The binder, a 118-residue nanobody (VHH), covered a patch of helices, strands and connecting loops on a DUF302 domain-containing protein from Actinomycetota. Nothing here was measured in the lab: both the structures and the binding outcomes are computational predictions.

Target sequence: MEFTIAADLPIPYDEAVTRTRAGLADAGFGVLTEIDIKATLKKKLDVDVAPKIILGACQPSFAHAALQADPRIAVIMPCNVVVSANGEAGSRIEILDPGTMEKFTGAAELGPIAADARARLTDMLDSLVTGAGA

Starting nanobody: QVKLEESGGGLVQAGGSLRLSCAASGSTSRIDYMGWFRQAPGKEREFVADIRTSRGKPYYADSVKGRFTIYRDNYKNTVYLQMNSLKPEDTAVYYCNADNLEDWRPYWGQGTQVTVSS

This is the structural model for those sequences.
């Protein structure tokens, strides 16, 4: 848990995914990659699992500044945003903590970029919790 | 295809105020965010503030919260940065930027110098 920020929502998975996409856009993050884990495991392994999706999201200007500071952050970019079903009525959102960029690289100049991204994603998660009427 | 024109930079004494402007022209319907970064000599470019072009809350770097305000003119594709309580540490070239989240395309202006003397 030390490398993620997270929230639980009392809304179904499909709605949570829709709201998460809108929240990311409102926070300035574009979704670059998607992996539907349930669909993928069913297709490739014939295994049934609860719904889960990985959204690879980045803020373009933050990503550009971060890559200029240390190109090695490409190994952990885009930031993965995972939405999982939690029963039929609930969902969980987990996001890679942007603070890992500085921790993994040791590049101090990534600290302010990571803090700005983290604050924005934390604010998004708080807004999603409030909007879900929990 | 997006052109950003900054204005409003200059020399100001500590404690003073400046207002920066950035006007976007060209393919502006593809811009999702407009904002500001700054770069002091010998330092990396750092985020200052941005705001969604349609509707949304502004975002600020911690170093400028409470002192700087970003806002937009809905009619002119223009974003403003009101900078109050300026400190010598705010001395930098301020760059307007605009992001297109769908095409993953950031745009940058040429920069405007802000110098805060003690």
């Amino acid at each position: 848990m030390e490398f993620t920020i997270a929230a639980d929502l009392p809304i179904p998975y499909d709605e949570a995914v829709t709201r998460t996409r809108a929240g990311l856009a409102d926070a300035g993050f574009g979704v670059l990659t998607e992996i539907d884990i349930k669909a993928t495991l069913k297709k490739k392994l014939d295994v049934d699992v609860a719904p889960k999706i990985i959204l690879g999201a980045c803020q373009p200007s933050f990503a550009h500044a971060a890559l200029q500071a240390d190109p090695r952050i490409a190994v952990i970019m885009p930031c993965n945003v995972v939405v999982s079903a939690n029963g039929e009525a609930g969902s969980r959102i987990e996001i890679l903590d942007p603070g890992t960029m500085e921790k993994f690289t040791g590049a101090a100049e990534l600290g302010p970029i990571a803090a700005d991204a983290r604050a924005r994603l934390t604010d998004m998660l708080d807004s999603l919790v409030t909007g879900a009427g929990a | 295809q997006v052109k950003l024109e900054e204005s409003g930079g200059g020399l100001v004494q500590a404690g003073g105020s400046l207002r920066l402007s950035c006007a976007a022209s060209g393919s502006t319907s593809r811009i999702d965010y407009m904002g500001w970064f700054r770069q002091a000599p010998g330092k990396e470019r750092e985020f200052v503030a941005d705001i969604r072009t349609s509707r949304g809350k502004p975002y600020y770097a911690d170093s400028v919260k409470g002192r700087f305000t970003i806002y937009r003119d809905n009619y002119k594709n223009t974003v403003y940065l009101q900078m109050n309580s300026l400190k010598p540490e705010d001395t930098a070239v301020y760059y307007c930027n605009a992001d297109n989240l769908e095409d993953w395309r950031p745009y940058w202006g040429q920069g405007t110098q802000v110098t805060v003397s003690s």

Residues are numbered sequentially along each chain, without an antibody numbering scheme. At the start, CDR1 met target residues A25 to G28, CDR2 faced the charged D26, R120 and D123, and CDR3 lay around L32 and the stretch from C58 to A63. The binder's framework contributed too, with F37 and F47 against target F62. Each round mutated the best design so far, called the template, and was compared with it.

## Round 1: position 104

Given W to F at position 104, the binder was predicted to bind the target better. This CDR3 tryptophan had rested against target L32, C58, P60 and A63, and phenylalanine kept all but A63. Elsewhere, binder Y59 gained a hydrogen bond to the backbone of target D26. The largely nonpolar patch apparently did not need the bulk of an indole. F104 was carried forward.

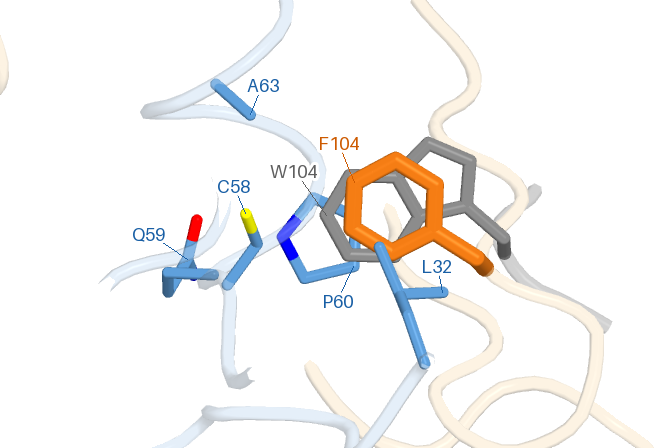
W to F at position 104, with the old side chain in gray, the new one in orange, and target L32, C58, Q59, P60 and A63 in blue. These views use one predicted model apiece and draw its polar contacts as dashes; the discussion ignores those that don't recur across predictions.

## Round 2: position 52

R to G at position 52 was a predicted loss for binding. The CDR2 arginine had touched target A25 and formed a salt bridge with D26, whereas glycine made no lasting contact. Binder Y33 and Y59 also lost hydrogen bonds to the nearby target backbone, so the arginine may have both supplied a charge pair and steadied its neighbors. The template kept R52.

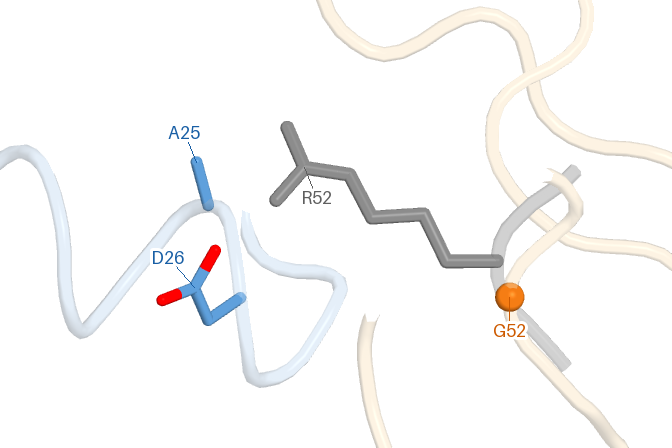
R to G at position 52, shown with target A25 and D26.

## Round 3: position 57

For predicted binding, K to H at position 57 was inconsequential. In the template this CDR2 lysine only grazed target D123, and histidine had no persistent partner. Meanwhile binder R55 gained a salt bridge to target D26, and binder R52 settled against the same aspartate. There was probably little to lose at so marginal a contact. The template stayed as it was.

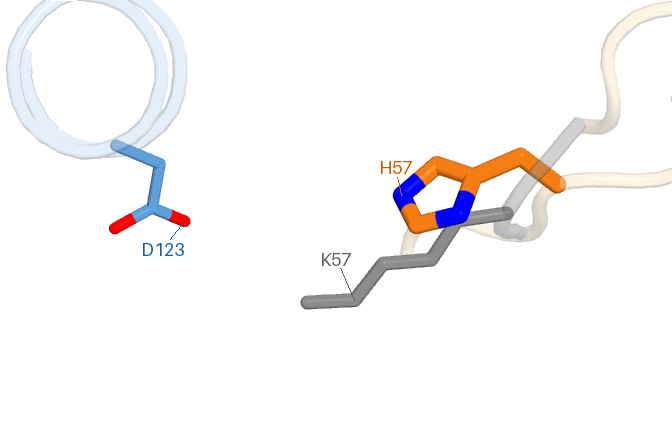
K to H at position 57, shown with target D123.

## Round 4: position 33

Y to W at position 33 left computed binding level with the template. The CDR1 tyrosine had hydrogen-bonded to the backbone of target A25, D26 and G28. Tryptophan lay against D26, A27 and G28 without those bonds, and binder Y59 switched its hydrogen bond from target D26 to D123. Either broader packing made up for the lost bonds, or they had been worth little. The mutation was not kept.

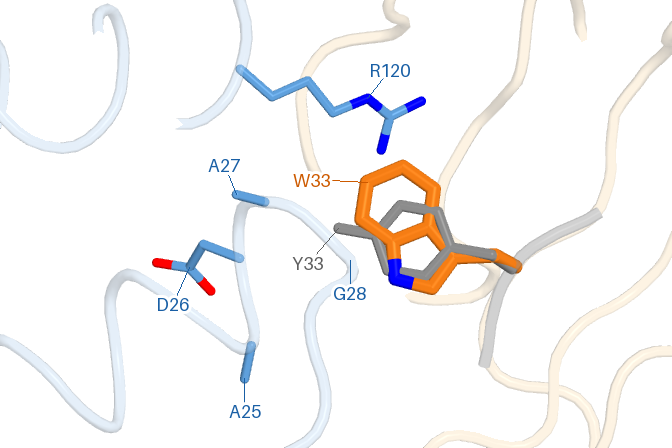
Y to W at position 33, shown with target A25 to G28 and R120.

## Round 5: position 52

The variant with R to W at position 52 was modelled as a far worse binder than the template. Tryptophan still reached target D26, but the salt bridge and the contact with A25 were gone. A bulky neutral ring is a poor partner for a carboxylate. With both glycine and tryptophan falling short, the likely requirement was arginine's positive charge on a long, flexible side chain. R52 stayed.

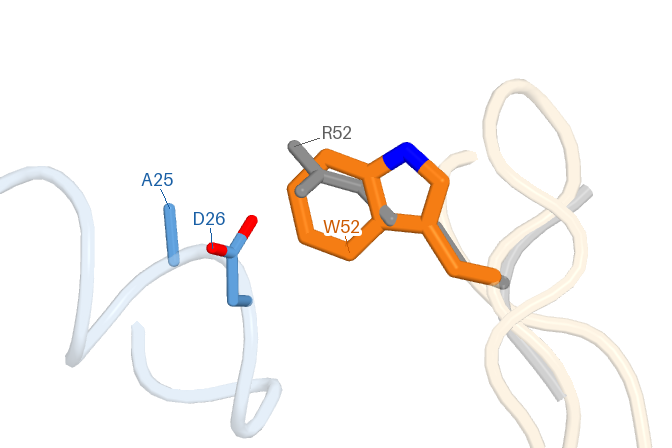
R to W at position 52, shown with target A25 and D26.

## Round 6: positions 50 and 106

D to G at position 50 together with P to I at position 106 was predicted to be strongly affinity-lowering. In CDR2, glycine gave up the salt bridge to target R120. In CDR3, proline had sat against target P60 and H64, while isoleucine met S61, F62 and I113, and the whole binder docked differently. Losing a charged anchor could have allowed that shift, but the two mutations could not be separated here. Neither was kept.

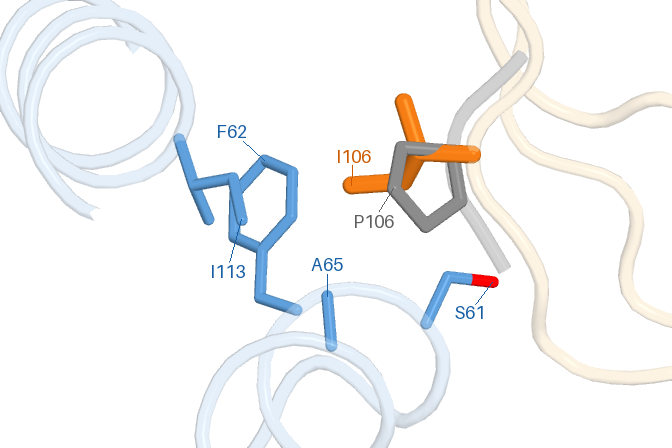
P to I at position 106, with the old binder laid onto the new pose, shown with target S61, F62, A65 and I113.

## Round 7: positions 29 and 33

With S to D at position 29 and Y to F at position 33, the binder was expected to bind better. Both lie in CDR1, but residue 29 had no stable contact with the target before or after. Phenylalanine at 33 stayed against target G28 and, lacking the hydroxyl, dropped the backbone hydrogen bonds. Binder F104 picked up a contact with target Q59. This round alone could not assign the credit, and both mutations entered the template.

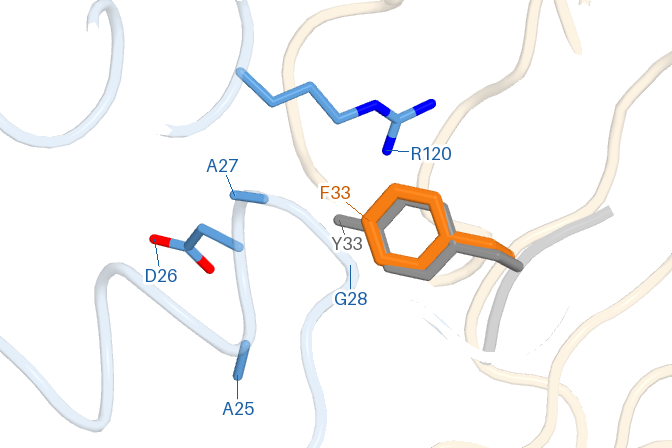
Y to F at position 33, shown with target A25 to G28 and R120.

## Round 8: positions 33 and 99

F to Y at position 33 plus D to V at position 99 amounted to a loss in predicted binding. Tyrosine regained hydrogen bonds to the backbone of target D26 and G28. In CDR3, valine kept the contact with target P60 but could not replace aspartate's hydrogen bonds to Q59 and S61. Binder F104 also lost touch with target Q59. Either mutation might have been responsible, and the template was unchanged.

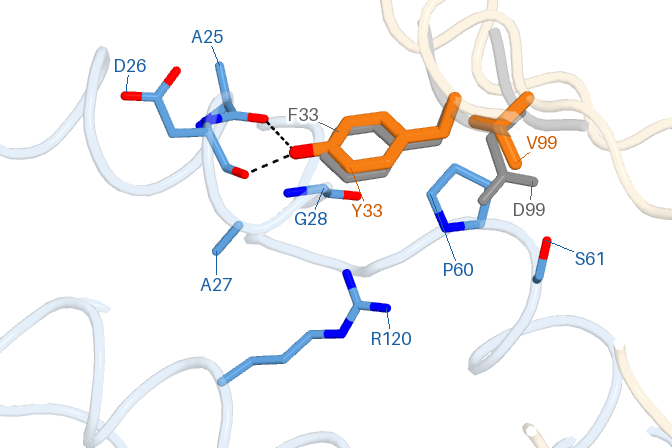
F to Y at position 33 and D to V at position 99, shown with target A25 to G28, P60, S61 and R120.

## Round 9: position 33

On its own, F to Y at position 33 was harmful to computed binding. The hydroxyl again bonded to the backbone of target D26 and G28, and binder F104 again lost target Q59. Since D29 was present in both designs, this isolated the advantage of phenylalanine, which stayed. A hydroxyl has to shed water to enter an interface, and its hydrogen bonds here may not have repaid that cost. The result also meant that the loss in round 8 could not be pinned on valine.

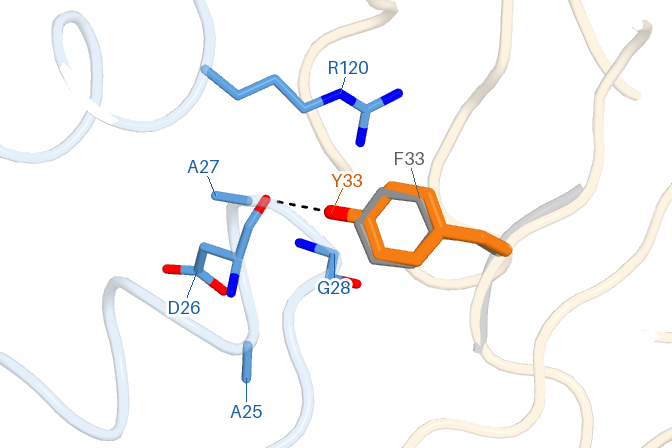
F to Y at position 33, shown with target A25 to G28 and R120.

## Round 10: position 55

R to K at position 55 kept predicted binding flat against the template. Neither side chain at this CDR2 position held a steady contact with the target in this comparison, and the positive charge was preserved, which probably explains the indifference. R55 remained.

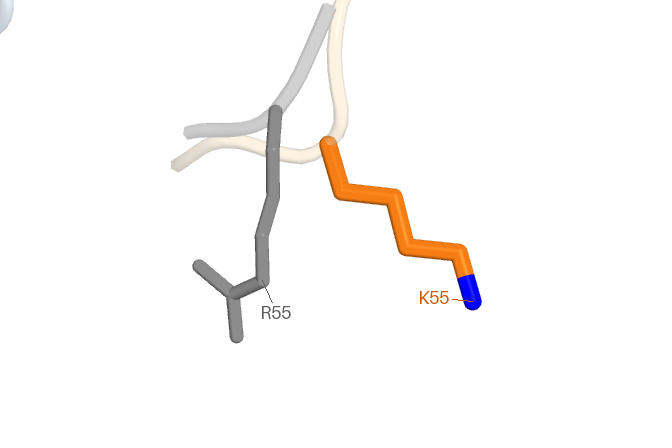
R to K at position 55, with no target residue close enough to be drawn.

## Round 11: positions 33 and 50

The variant carrying F to N at position 33 and D to E at position 50 was a far worse binder than the template in the predictions. Asparagine only brushed target G28 and Q59, where the ring had rested on G28. Glutamate kept the salt bridge to target R120 and added a hydrogen bond to Q59. Binder L101 gained target G30, but binder R52 lost its salt bridge to D26. Removing the ring, lengthening the acid, or both may have disturbed this cluster. Neither mutation was adopted.

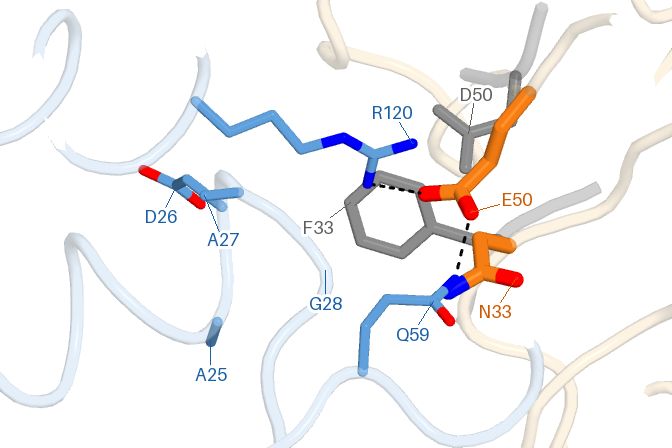
D to E at position 50 and F to N at position 33, shown with target A25 to G28, Q59 and R120.

## Round 12: positions 99 and 104

D to G at position 99 with F to Y at position 104 was computed to lower affinity sharply. Glycine lost the hydrogen bonds to target Q59 and S61 and the contact with P60. Tyrosine bonded to the backbone of target V31 and kept L32, but left C58, Q59, P60 and A63. Binder F33 moved from target G28 to P60, and binder L101 lost P60. Despite a few new contacts elsewhere, CDR3 seemed to have loosened its hold around that proline, though neither mutation could be blamed alone. The template was retained.

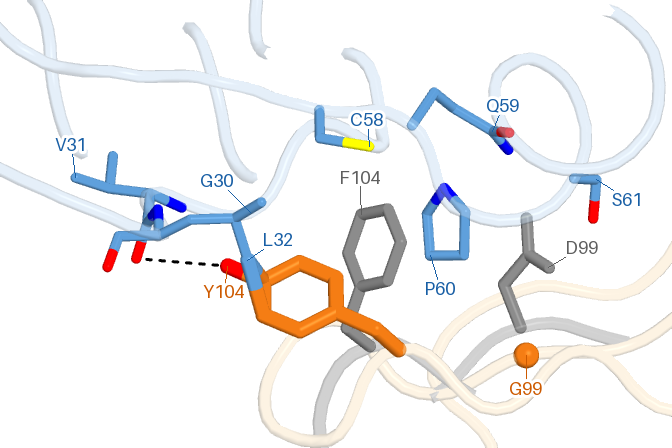
F to Y at position 104 and D to G at position 99, shown with target G30 to L32 and C58 to S61.

## Round 13: position 50

Given D to T at position 50, the binder was predicted to bind far worse. Threonine made only glancing contact with target R120, so the salt bridge disappeared. Framework W108 lost a hydrogen bond to target H64, while binder F33 gained contact with D26. This single mutation was the clearest sign that R120 needed an acidic partner, although round 11 suggested that keeping the charge pair did not guarantee a good result. D50 stayed.

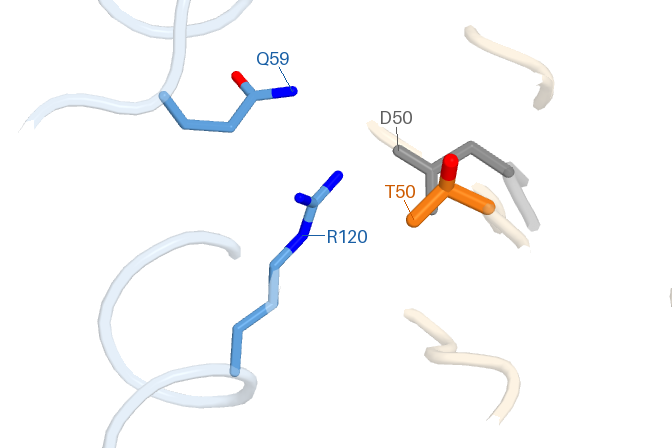
D to T at position 50, shown with target Q59 and R120.

## Round 14: position 99

D to N at position 99 was binding-neutral in the predictions. Asparagine kept the contact with target P60 and the hydrogen bond to S61, losing the one to Q59. Unlike at position 50, the negative charge seemed dispensable, and a polar group of similar shape was enough. The template kept D99.

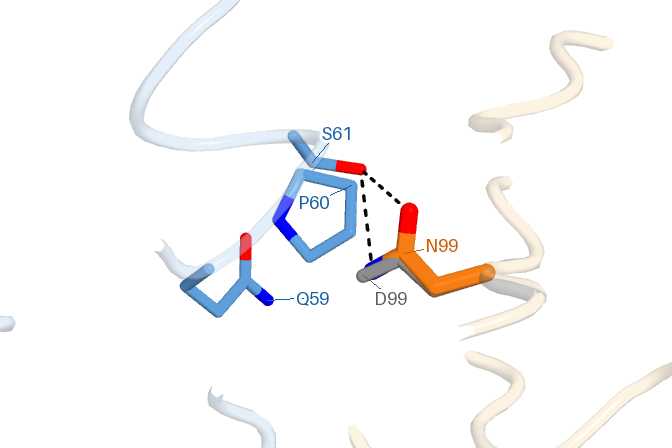
D to N at position 99, shown with target Q59, P60 and S61.

## Round 15: positions 97 and 104

For modelled binding, N to Y at position 97 combined with F to Y at position 104 was harmful. At 97, in CDR3, a hydrogen bond to target S61 became a simple packing contact. Y104 held target L32, C58 and P60 but lost Q59 and A63. Binder F33 and D99 gained packing against target D26 and S61, respectively. Both variants with Y104 had now fared poorly, hinting that a hydroxyl did not suit this patch, but it was never tested alone. Neither mutation was kept.

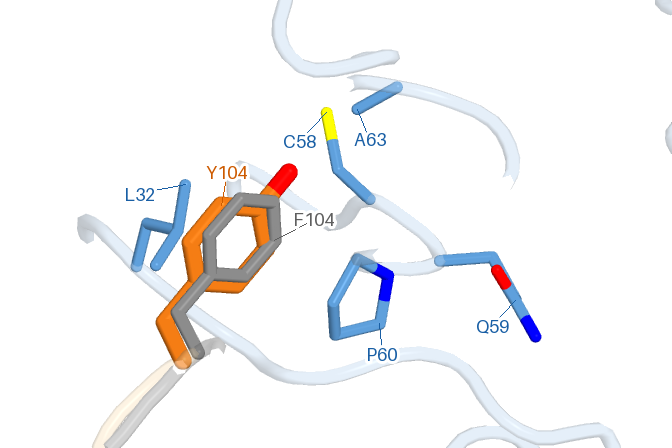
F to Y at position 104, shown with target L32, C58, Q59, P60 and A63.

## Round 16: position 104

F to L at position 104 left expected binding about even with the template. Leucine kept target L32 and P60, added G30, and gave up C58, Q59 and A63. Binder D99 and P106 gained packing against target S61 and H64, respectively. A medium-sized hydrophobic side chain apparently sufficed, aromatic or not. F104 remained.

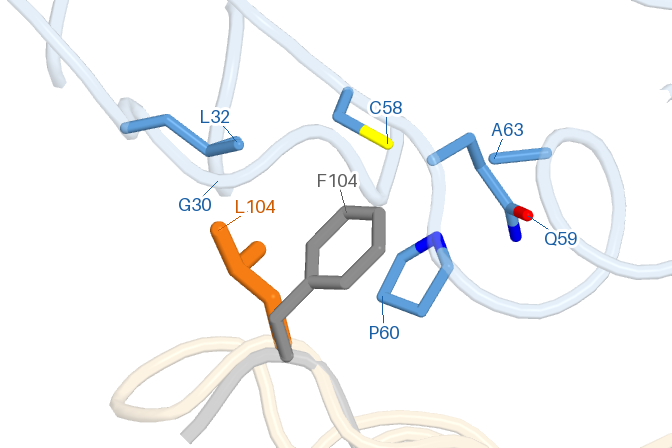
F to L at position 104, shown with target G30, L32, C58, Q59, P60 and A63.

## Round 17: position 106

The variant with P to V at position 106 was predicted to be a better binder than the template. Valine leaned on target P60 just as proline had, so the local contacts did not explain the gain. Elsewhere, binder D50 gained a hydrogen bond to target Q59, R52 reached target A25, and F104 traded target Q59 for G30, while W108 lost target S61 and H64. Releasing proline's backbone constraint may have let the binder settle differently. Isoleucine here had accompanied a large loss in round 6, but that variant also lacked D50. V106 was kept.

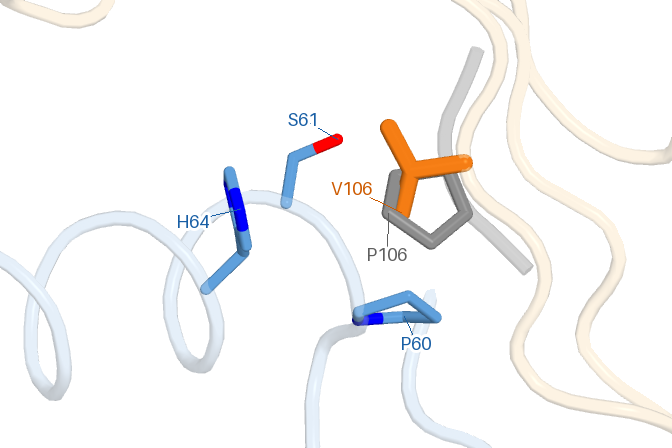
P to V at position 106, shown with target P60, S61 and H64.

## The resulting design

The best design came from round 17 and carried S to D at position 29, Y to F at 33, W to F at 104 and P to V at 106. It was predicted to bind far better than the starting nanobody, and its interface was modelled with confidence.

Final sequence: QVKLEESGGGLVQAGGSLRLSCAASGSTDRIDFMGWFRQAPGKEREFVADIRTSRGKPYYADSVKGRFTIYRDNYKNTVYLQMNSLKPEDTAVYYCNADNLEDFRVYWGQGTQVTVSS

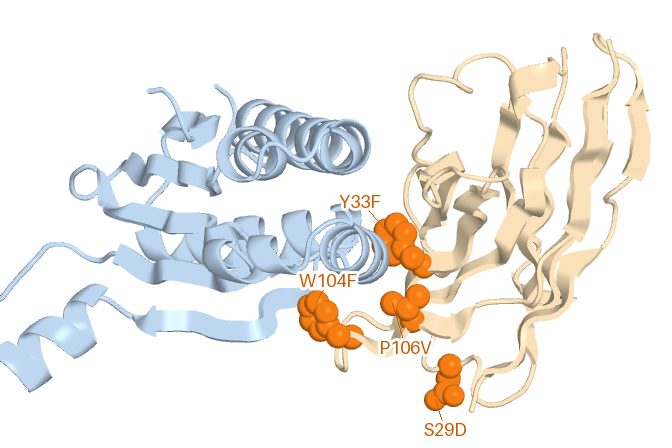
The final complex, with the target in pale blue, the binder in pale orange, and side chains that differ from the start as orange spheres.

## What this target wanted

The predictions favored two charge pairs from CDR2: binder D50 with target R120, and binder R52 with target D26. Against target G28 they favored an aromatic ring at binder position 33, with phenylalanine ahead of tyrosine despite the latter's hydrogen bonds.

Around target L32 and P60, they favored phenylalanine or leucine at binder position 104 and valine at 106, with aspartate or asparagine at 99 bonding to target S61. Binder N97 also bonded to S61 but was never changed alone, and F37, F47, Y59 and L101 supplied packing that no mutation tested. Positions 55 and 57 tolerated the substitutions tried.

Above all, the predictions argued against giving up either charge pair. They also cautioned against tyrosine at binder positions 97 and 104, glycine at 99, asparagine at 33 and glutamate at 50, though those appeared only in paired mutations.